Engineer: The target is a putative invertase inhibitor from Proteaceae: MERVLTHIVDADIINDTCQKTTQGDKNVHLDFCVKVLGEDPKSHIADLQGLGIIPLNLIKSNATNIGSRIRQLLNDQTVAPDVKKGLQACQKTYSNASSNIKEAIGAFNSKDYNTANVKVSAVMDASSNCEDGFKGLKSPLTAEKNSFFQLIAIALAITKMV

The starting nanobody, numbered sequentially along its chain, is: QVQLQESGGGLVQAGGSLRLSCAASGSIDIILTMGWYRQAPGKQRELVAVIARVDTAYADSVKGRFTISRDNAKNTVYLQMDSLRPEDTAVYYCNALALGKLLKRYWGQGTQVTVSS

Structure prediction before any mutation:
Amino acid sequence: MERVLTHIVDADIINDTCQKTTQGDKNVHLDFCVKVLGEDPKSHIADLQGLGIIPLNLIKSNATNIGSRIRQLLNDQTVAPDVKKGLQACQKTYSNASSNIKEAIGAFNSKDYNTANVKVSAVMDASSNCEDGFKGLKSPLTAEKNSFFQLIAIALAITKMV
Amino acid sequence: QVQLQESGGGLVQAGGSLRLSCAASGSIDIILTMGWYRQAPGKQRELVAVIARVDTAYADSVKGRFTISRDNAKNTVYLQMDSLRPEDTAVYYCNALALGKLLKRYWGQGTQVTVSS
């Protein structure tokens, strides 16, 4: 019955959130957004604030994974010296990103959405600056960055909707 | 289109156990999550348990007593309900969340669970 379905709002809120996010940022794909938010079982009980925690946690885990990958590449003797120089700069960037995302999560949980937005924006700027360091070179982090930027855009959009 | 078929409801005494099953079929879309909701007379439908590929979530009222599980080969989810209480009496609905262009939610017909004192 359609009236019963109106009391279970998680699918509608995710679809609406992702449609708004993709309208504001053409680099965010609608299928990526709805999949990322919908596949977390906690989204079934989430209001908009609870929904915002999902991308924040994914940013945190992805920043950690990227940092680990950078350390692995820096220890790989087959990686060119110019690429290693770029990776060394990115190592500090993703370490700072991990700190900023931890602060963003804390602020978001305390309903300080302005602070959360500022800290998530700093994570995006840092990731952009890291990728700028590879201009003229083949970045070893492009796939990880594309997913990471989309997660950040989703989190930023939600901080403005709450 | 996803079709959901529940089974396993019935009458049980307080402290007893039941196992619900839900088989999914007929989908072109990727199923992201499956789960169970329940509706007691005069109450709103509420989440009981959800299972995704790697994680689960439970309503606080059933944690430690109910366990959701999935058999991917049979495309079936189960709800093991232990230490049942009269307040668990409800119609239990299987639910699937599927990914098409947008998320779409599918429901089973429901199965009655009655827990007597």

Analyst: All structures and binding outcomes here come from computation, not measurement.

Engineer: The binder's L32, in CDR1, rests against the target's K35, G38 and E39. Does L32V make it less effective at binding?

Analyst: Yes, far less effective, by prediction. No reliable pose emerges. Shorter, branched valine may fail to reach that helix surface.

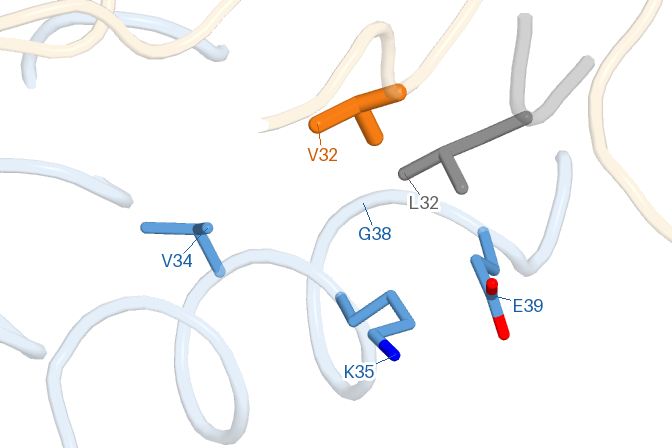
L32V near target V34, K35, G38 and E39, with the old side chain gray, the new orange and target residues blue. These views use one predicted model apiece and draw its polar contacts as dashes; the discussion ignores those that don't recur across predictions.

Engineer: In CDR2, A57 touches target P41. With A57L, would you call the binder stronger or weaker?

Analyst: Stronger, as modelled, so it becomes the current lead. Leucine keeps target P41 and adds I45, probably covering more of that hydrophobic patch.

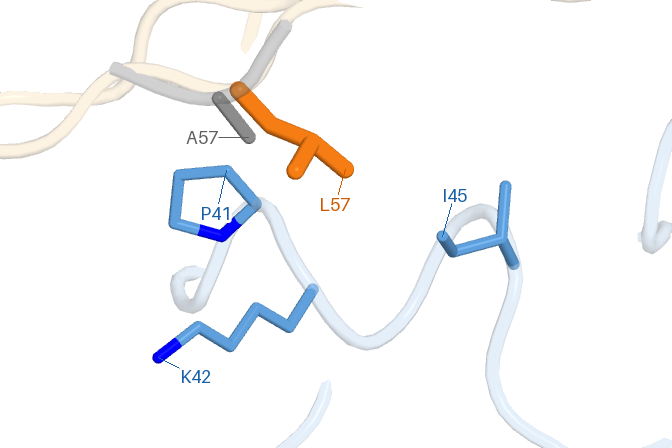
A57L near target P41, K42 and I45.

Engineer: CDR1's T33 lies against target E39 and hydrogen-bonds to H44. Suppose T33E were present. Would the binder be poorer?

Analyst: Yes, predicted to be much poorer, with no dependable pose. Glutamate may lose the hydrogen bond while bringing negative charge beside target E39.

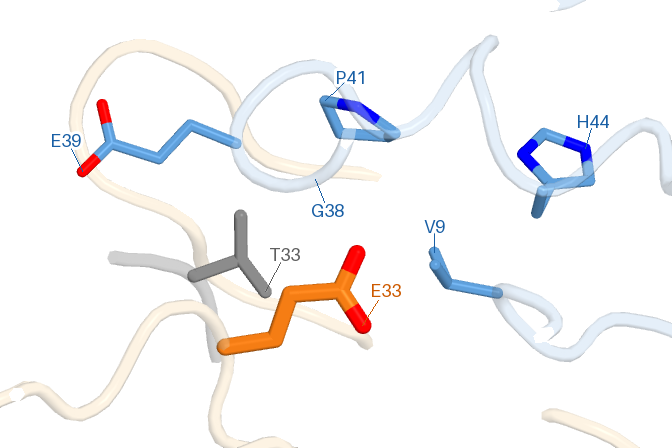
T33E near target G38, E39, P41 and H44.

Engineer: Back to binder L32, against target K35, G38 and E39. Would I regret ordering L32Y?

Analyst: Probably; computed binding falls sharply, and placement is uncertain. With both valine and tyrosine faring badly, the site seems to need leucine's size and shape.

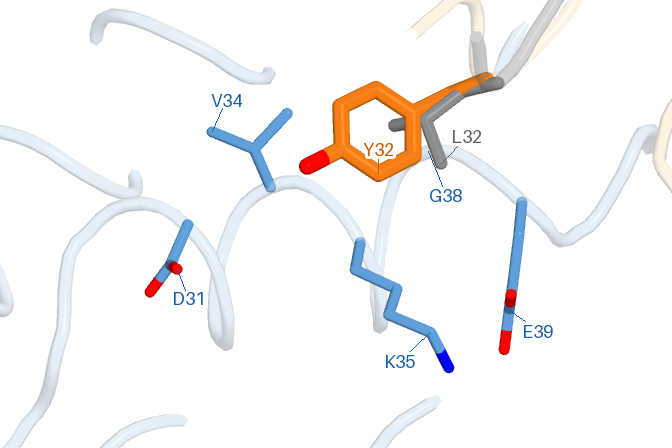
L32Y near target K35, G38 and E39.

Engineer: Does T33D/T56S weaken binding? Binder T33 contacts target E39 and H44, while T56 in CDR2 only grazes P41.

Analyst: Yes, greatly, in a prediction that yields no trustworthy pose. Another acid beside target E39 is the likely problem, though T56S could contribute.

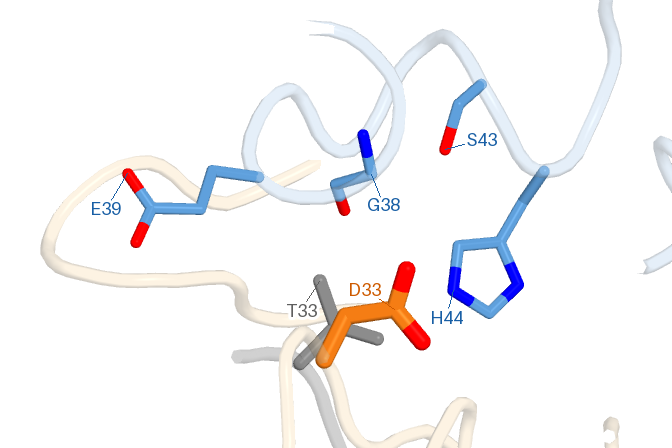
T33D near target G38, E39, S43 and H44.

Engineer: K104, in CDR3, has no lasting contact with the target. Is K104R stronger or weaker?

Analyst: Neither; predicted binding is comparable, and the current lead stays. Arginine keeps the charge and merely brushes target A11, which presumably adds little.

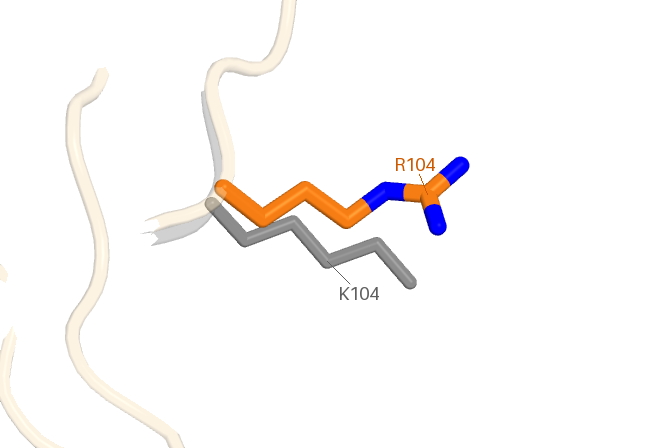
K104R, with no target residue close enough to draw.

Engineer: Binder L32 meets target K35, G38 and E39, and CDR3's L102 meets N15 and L30. Would L32R/L102R make a poorer binder?

Analyst: Yes, a far poorer one is expected, and no clear pose forms. Both replacements put charge where leucine packed, and either could be responsible.

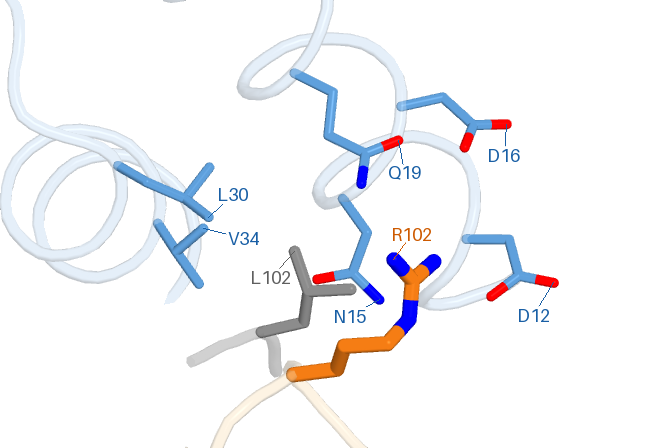
L102R near target N15, Q19, L30 and V34.

Engineer: In CDR3, L97 sits on target G38, and K101 skims L30 and V34. Would I regret L97R/K101P?

Analyst: No, predicted binding improves, and this round supplies the current lead. R97 hydrogen-bonds to the backbone of target G38 and S43, bonds to S43's side chain, and leans on H44. P101 still only skims its neighbors. Binder L47 gains contact with target H44 and L103 with G38, while R105 loses its bond to H44. The new polar contacts may explain the gain, but proline could also stiffen the loop.

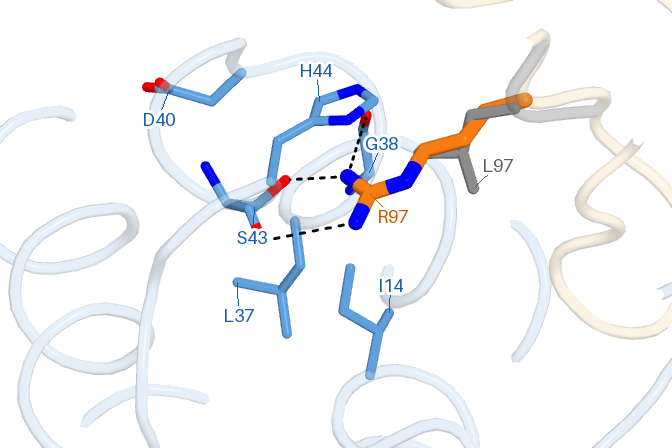
L97R near target G38, S43 and H44, with the old binder laid onto the new pose.

Engineer: Binder A52, in CDR2, touches target P41, and L57 covers P41 and I45. Does A52L/L57G reduce binding?

Analyst: Yes, the predicted loss is large, with no credible pose. Glycine removes the side chain covering that patch, and leucine at 52 may crowd target P41.

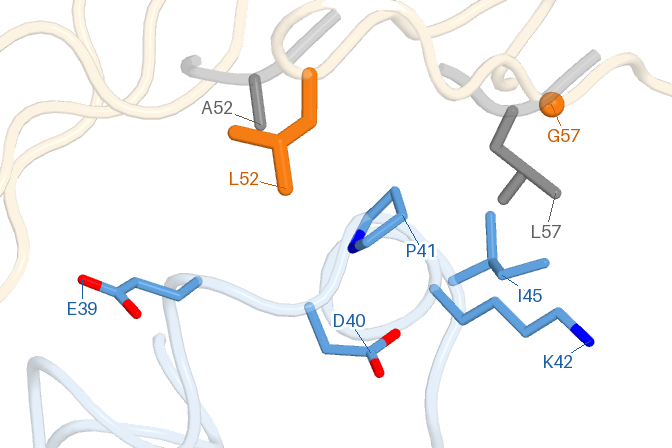
A52L/L57G near target E39, P41 and I45.

Engineer: CDR2's D55 rests on target P41, while CDR3's Y106 makes no stable contact. Stronger or weaker with D55T/Y106R?

Analyst: Much weaker, as computed. T55 still meets target P41, R106 finds no partner, and binder L103 loses target G38. These small shifts don't explain so large a drop.

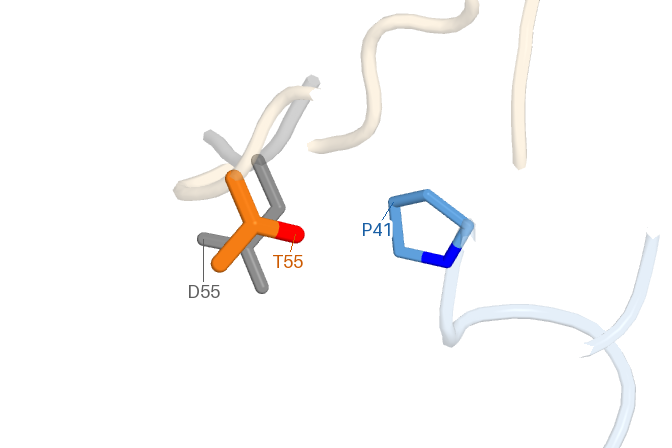
D55T beside target P41.

Engineer: Binder A52 touches target P41, and R97 bonds to G38 and S43 and contacts H44. Suppose we had A52G/R97Q. Would it be poorer?

Analyst: No, better by prediction, making it the current lead. The pose shifts, with G52 just grazing target E39 and P41. Q97 keeps the G38 backbone bond and H44 contact but gives up S43. Binder L99 gains target V34, L103 loses G38, and D55 approaches the like-charged D40. Smaller side chains may let the binder settle more comfortably, though neither replacement is tested alone.

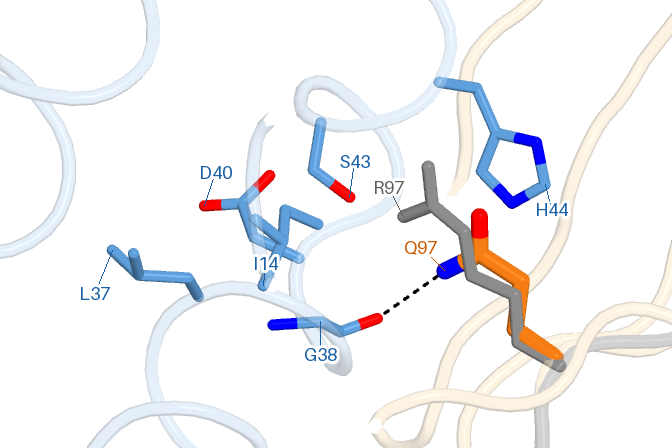
R97Q near target G38, S43 and H44.

Engineer: CDR2's R53 brushes target E39, and Q97 bonds to G38's backbone and contacts H44. Would I regret R53G/Q97L?

Analyst: Probably; modelled binding gets far worse. The binder moves, G53 has no steady contact, and L97 merely rests on target G38. Binder L47 also loses target H44. Leucine's side chain cannot hydrogen-bond, but losing arginine's charge near target E39 may matter too.

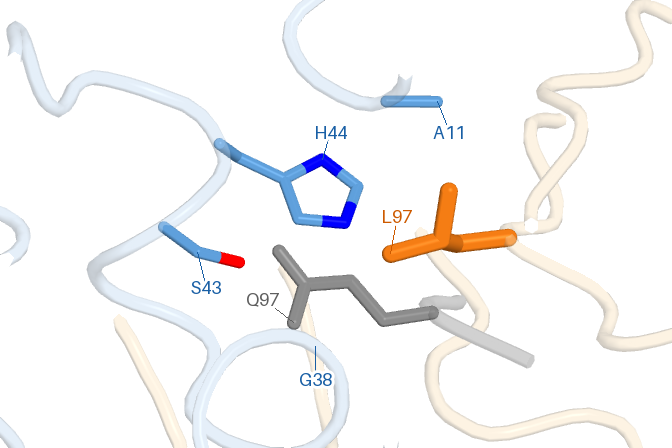
Q97L near target G38, S43 and H44.

Engineer: Binder T33 contacts target E39 and bonds to H44, and T56 grazes P41. Does T33H/T56L make binding less effective?

Analyst: Yes, far less, according to the prediction. Yet H33 bonds to target H44 and the G38 and E39 backbone, and packs against E39, P41 and H44. L56 still only grazes P41. Binder L103 regains target G38, D55 leaves D40, and L32 loses K35. The added contacts don't account for the result; histidine's bulk may disturb neighboring packing.

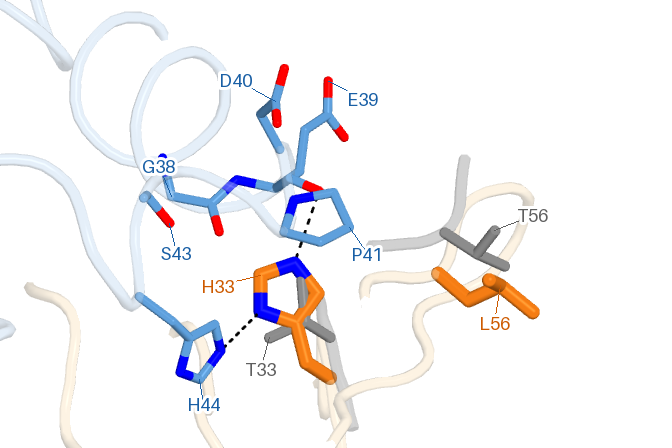
T33H/T56L near target G38, E39, P41 and H44.

Engineer: With binder T56 at the edge of target P41, and L57 on P41 and I45, is T56R/L57W stronger or weaker?

Analyst: Predicted to be much weaker. R56 stays marginal, and W57 keeps target I45 but loses P41. As the pose shifts, binder Q97 loses its bond to target G38, L99 loses K35, and L103 loses V34. Tryptophan may be too bulky, displacing even CDR3.

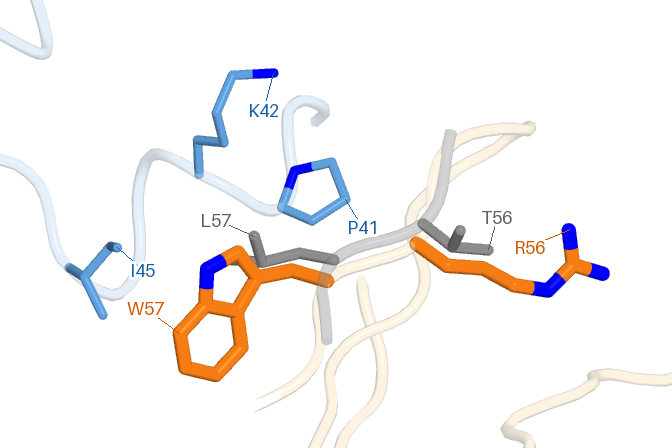
T56R/L57W near target P41, K42 and I45.

Engineer: Binder L57 covers target P41 and I45, and P101 lightly touches L30. Would L57R/P101T leave a poorer binder?

Analyst: Yes, far poorer as modelled, without a convincing pose. Arginine probably suits this hydrophobic patch beside target K42 badly, and removing proline may loosen CDR3.

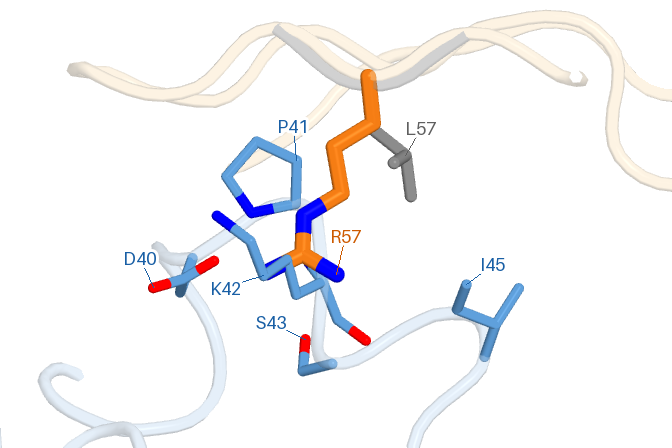
L57R near target P41, K42 and I45, with the variant laid onto the earlier design's pose.

Engineer: Binder R53 brushes target E39, and D55 rests on P41 near D40. Is R53Y/D55G an order I'd regret?

Analyst: Probably; expected binding drops steeply. Y53 and G55 make only glancing contact with target E39 and P41 respectively. The pose moves, separating binder L47 from target H44 and L99 from K35, and breaking Q97's bond to G38. Relieving the repulsion with target D40 isn't enough; the original pair may help position CDR2.

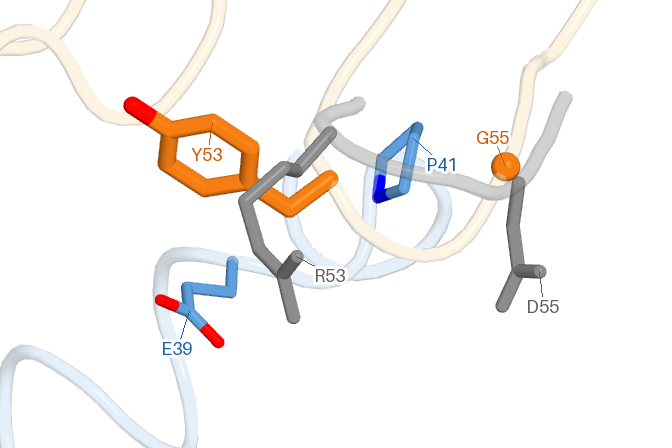
R53Y/D55G near target E39 and P41.

Engineer: Which design comes out best overall?

Analyst: The one carrying A52G/A57L/L97Q/K101P, with a confidently modelled interface and far better predicted binding than the start: QVQLQESGGGLVQAGGSLRLSCAASGSIDIILTMGWYRQAPGKQRELVAVIGRVDTLYADSVKGRFTISRDNAKNTVYLQMDSLRPEDTAVYYCNAQALGPLLKRYWGQGTQVTVSS

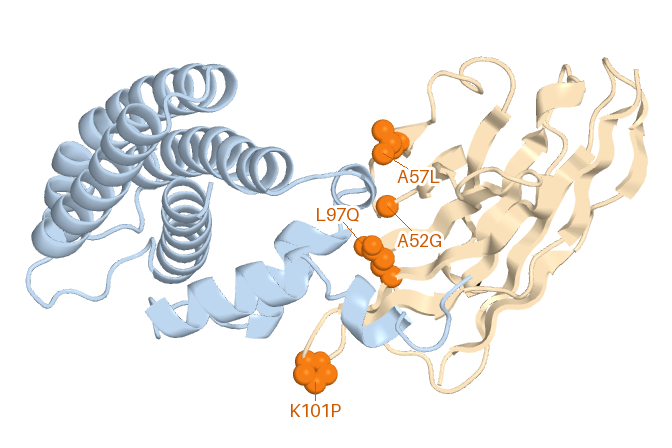
The final complex, with the target pale blue, the binder pale orange and side chains that differ from the start as orange spheres.

Engineer: What does this target want from a binder?

Analyst: The predictions favor leucine-sized packing along its helices. Binder L32 covers target K35, G38 and E39, while L57 covers P41 and I45. In CDR3, L99 meets target V34 and K35, L102 meets N15, Q19 and L30, and L103 meets I14 and V34 while its backbone bonds to N15.

Target H44 is a hub, hydrogen-bonded by binder T33 and Y37 and flanked by L47, V50 and Q97. The favored design has a polar side chain at 97 reaching target G38's backbone, glycine at 52, proline at 101, and R105 salt-bridged to target D12.

The predictions argue against replacing binder L32 or putting acids at 33. Paired replacements also suggest avoiding histidine at 33, glycine, tryptophan or arginine at 57, and changes to R53 or D55. More contacts alone do not ensure better predicted binding.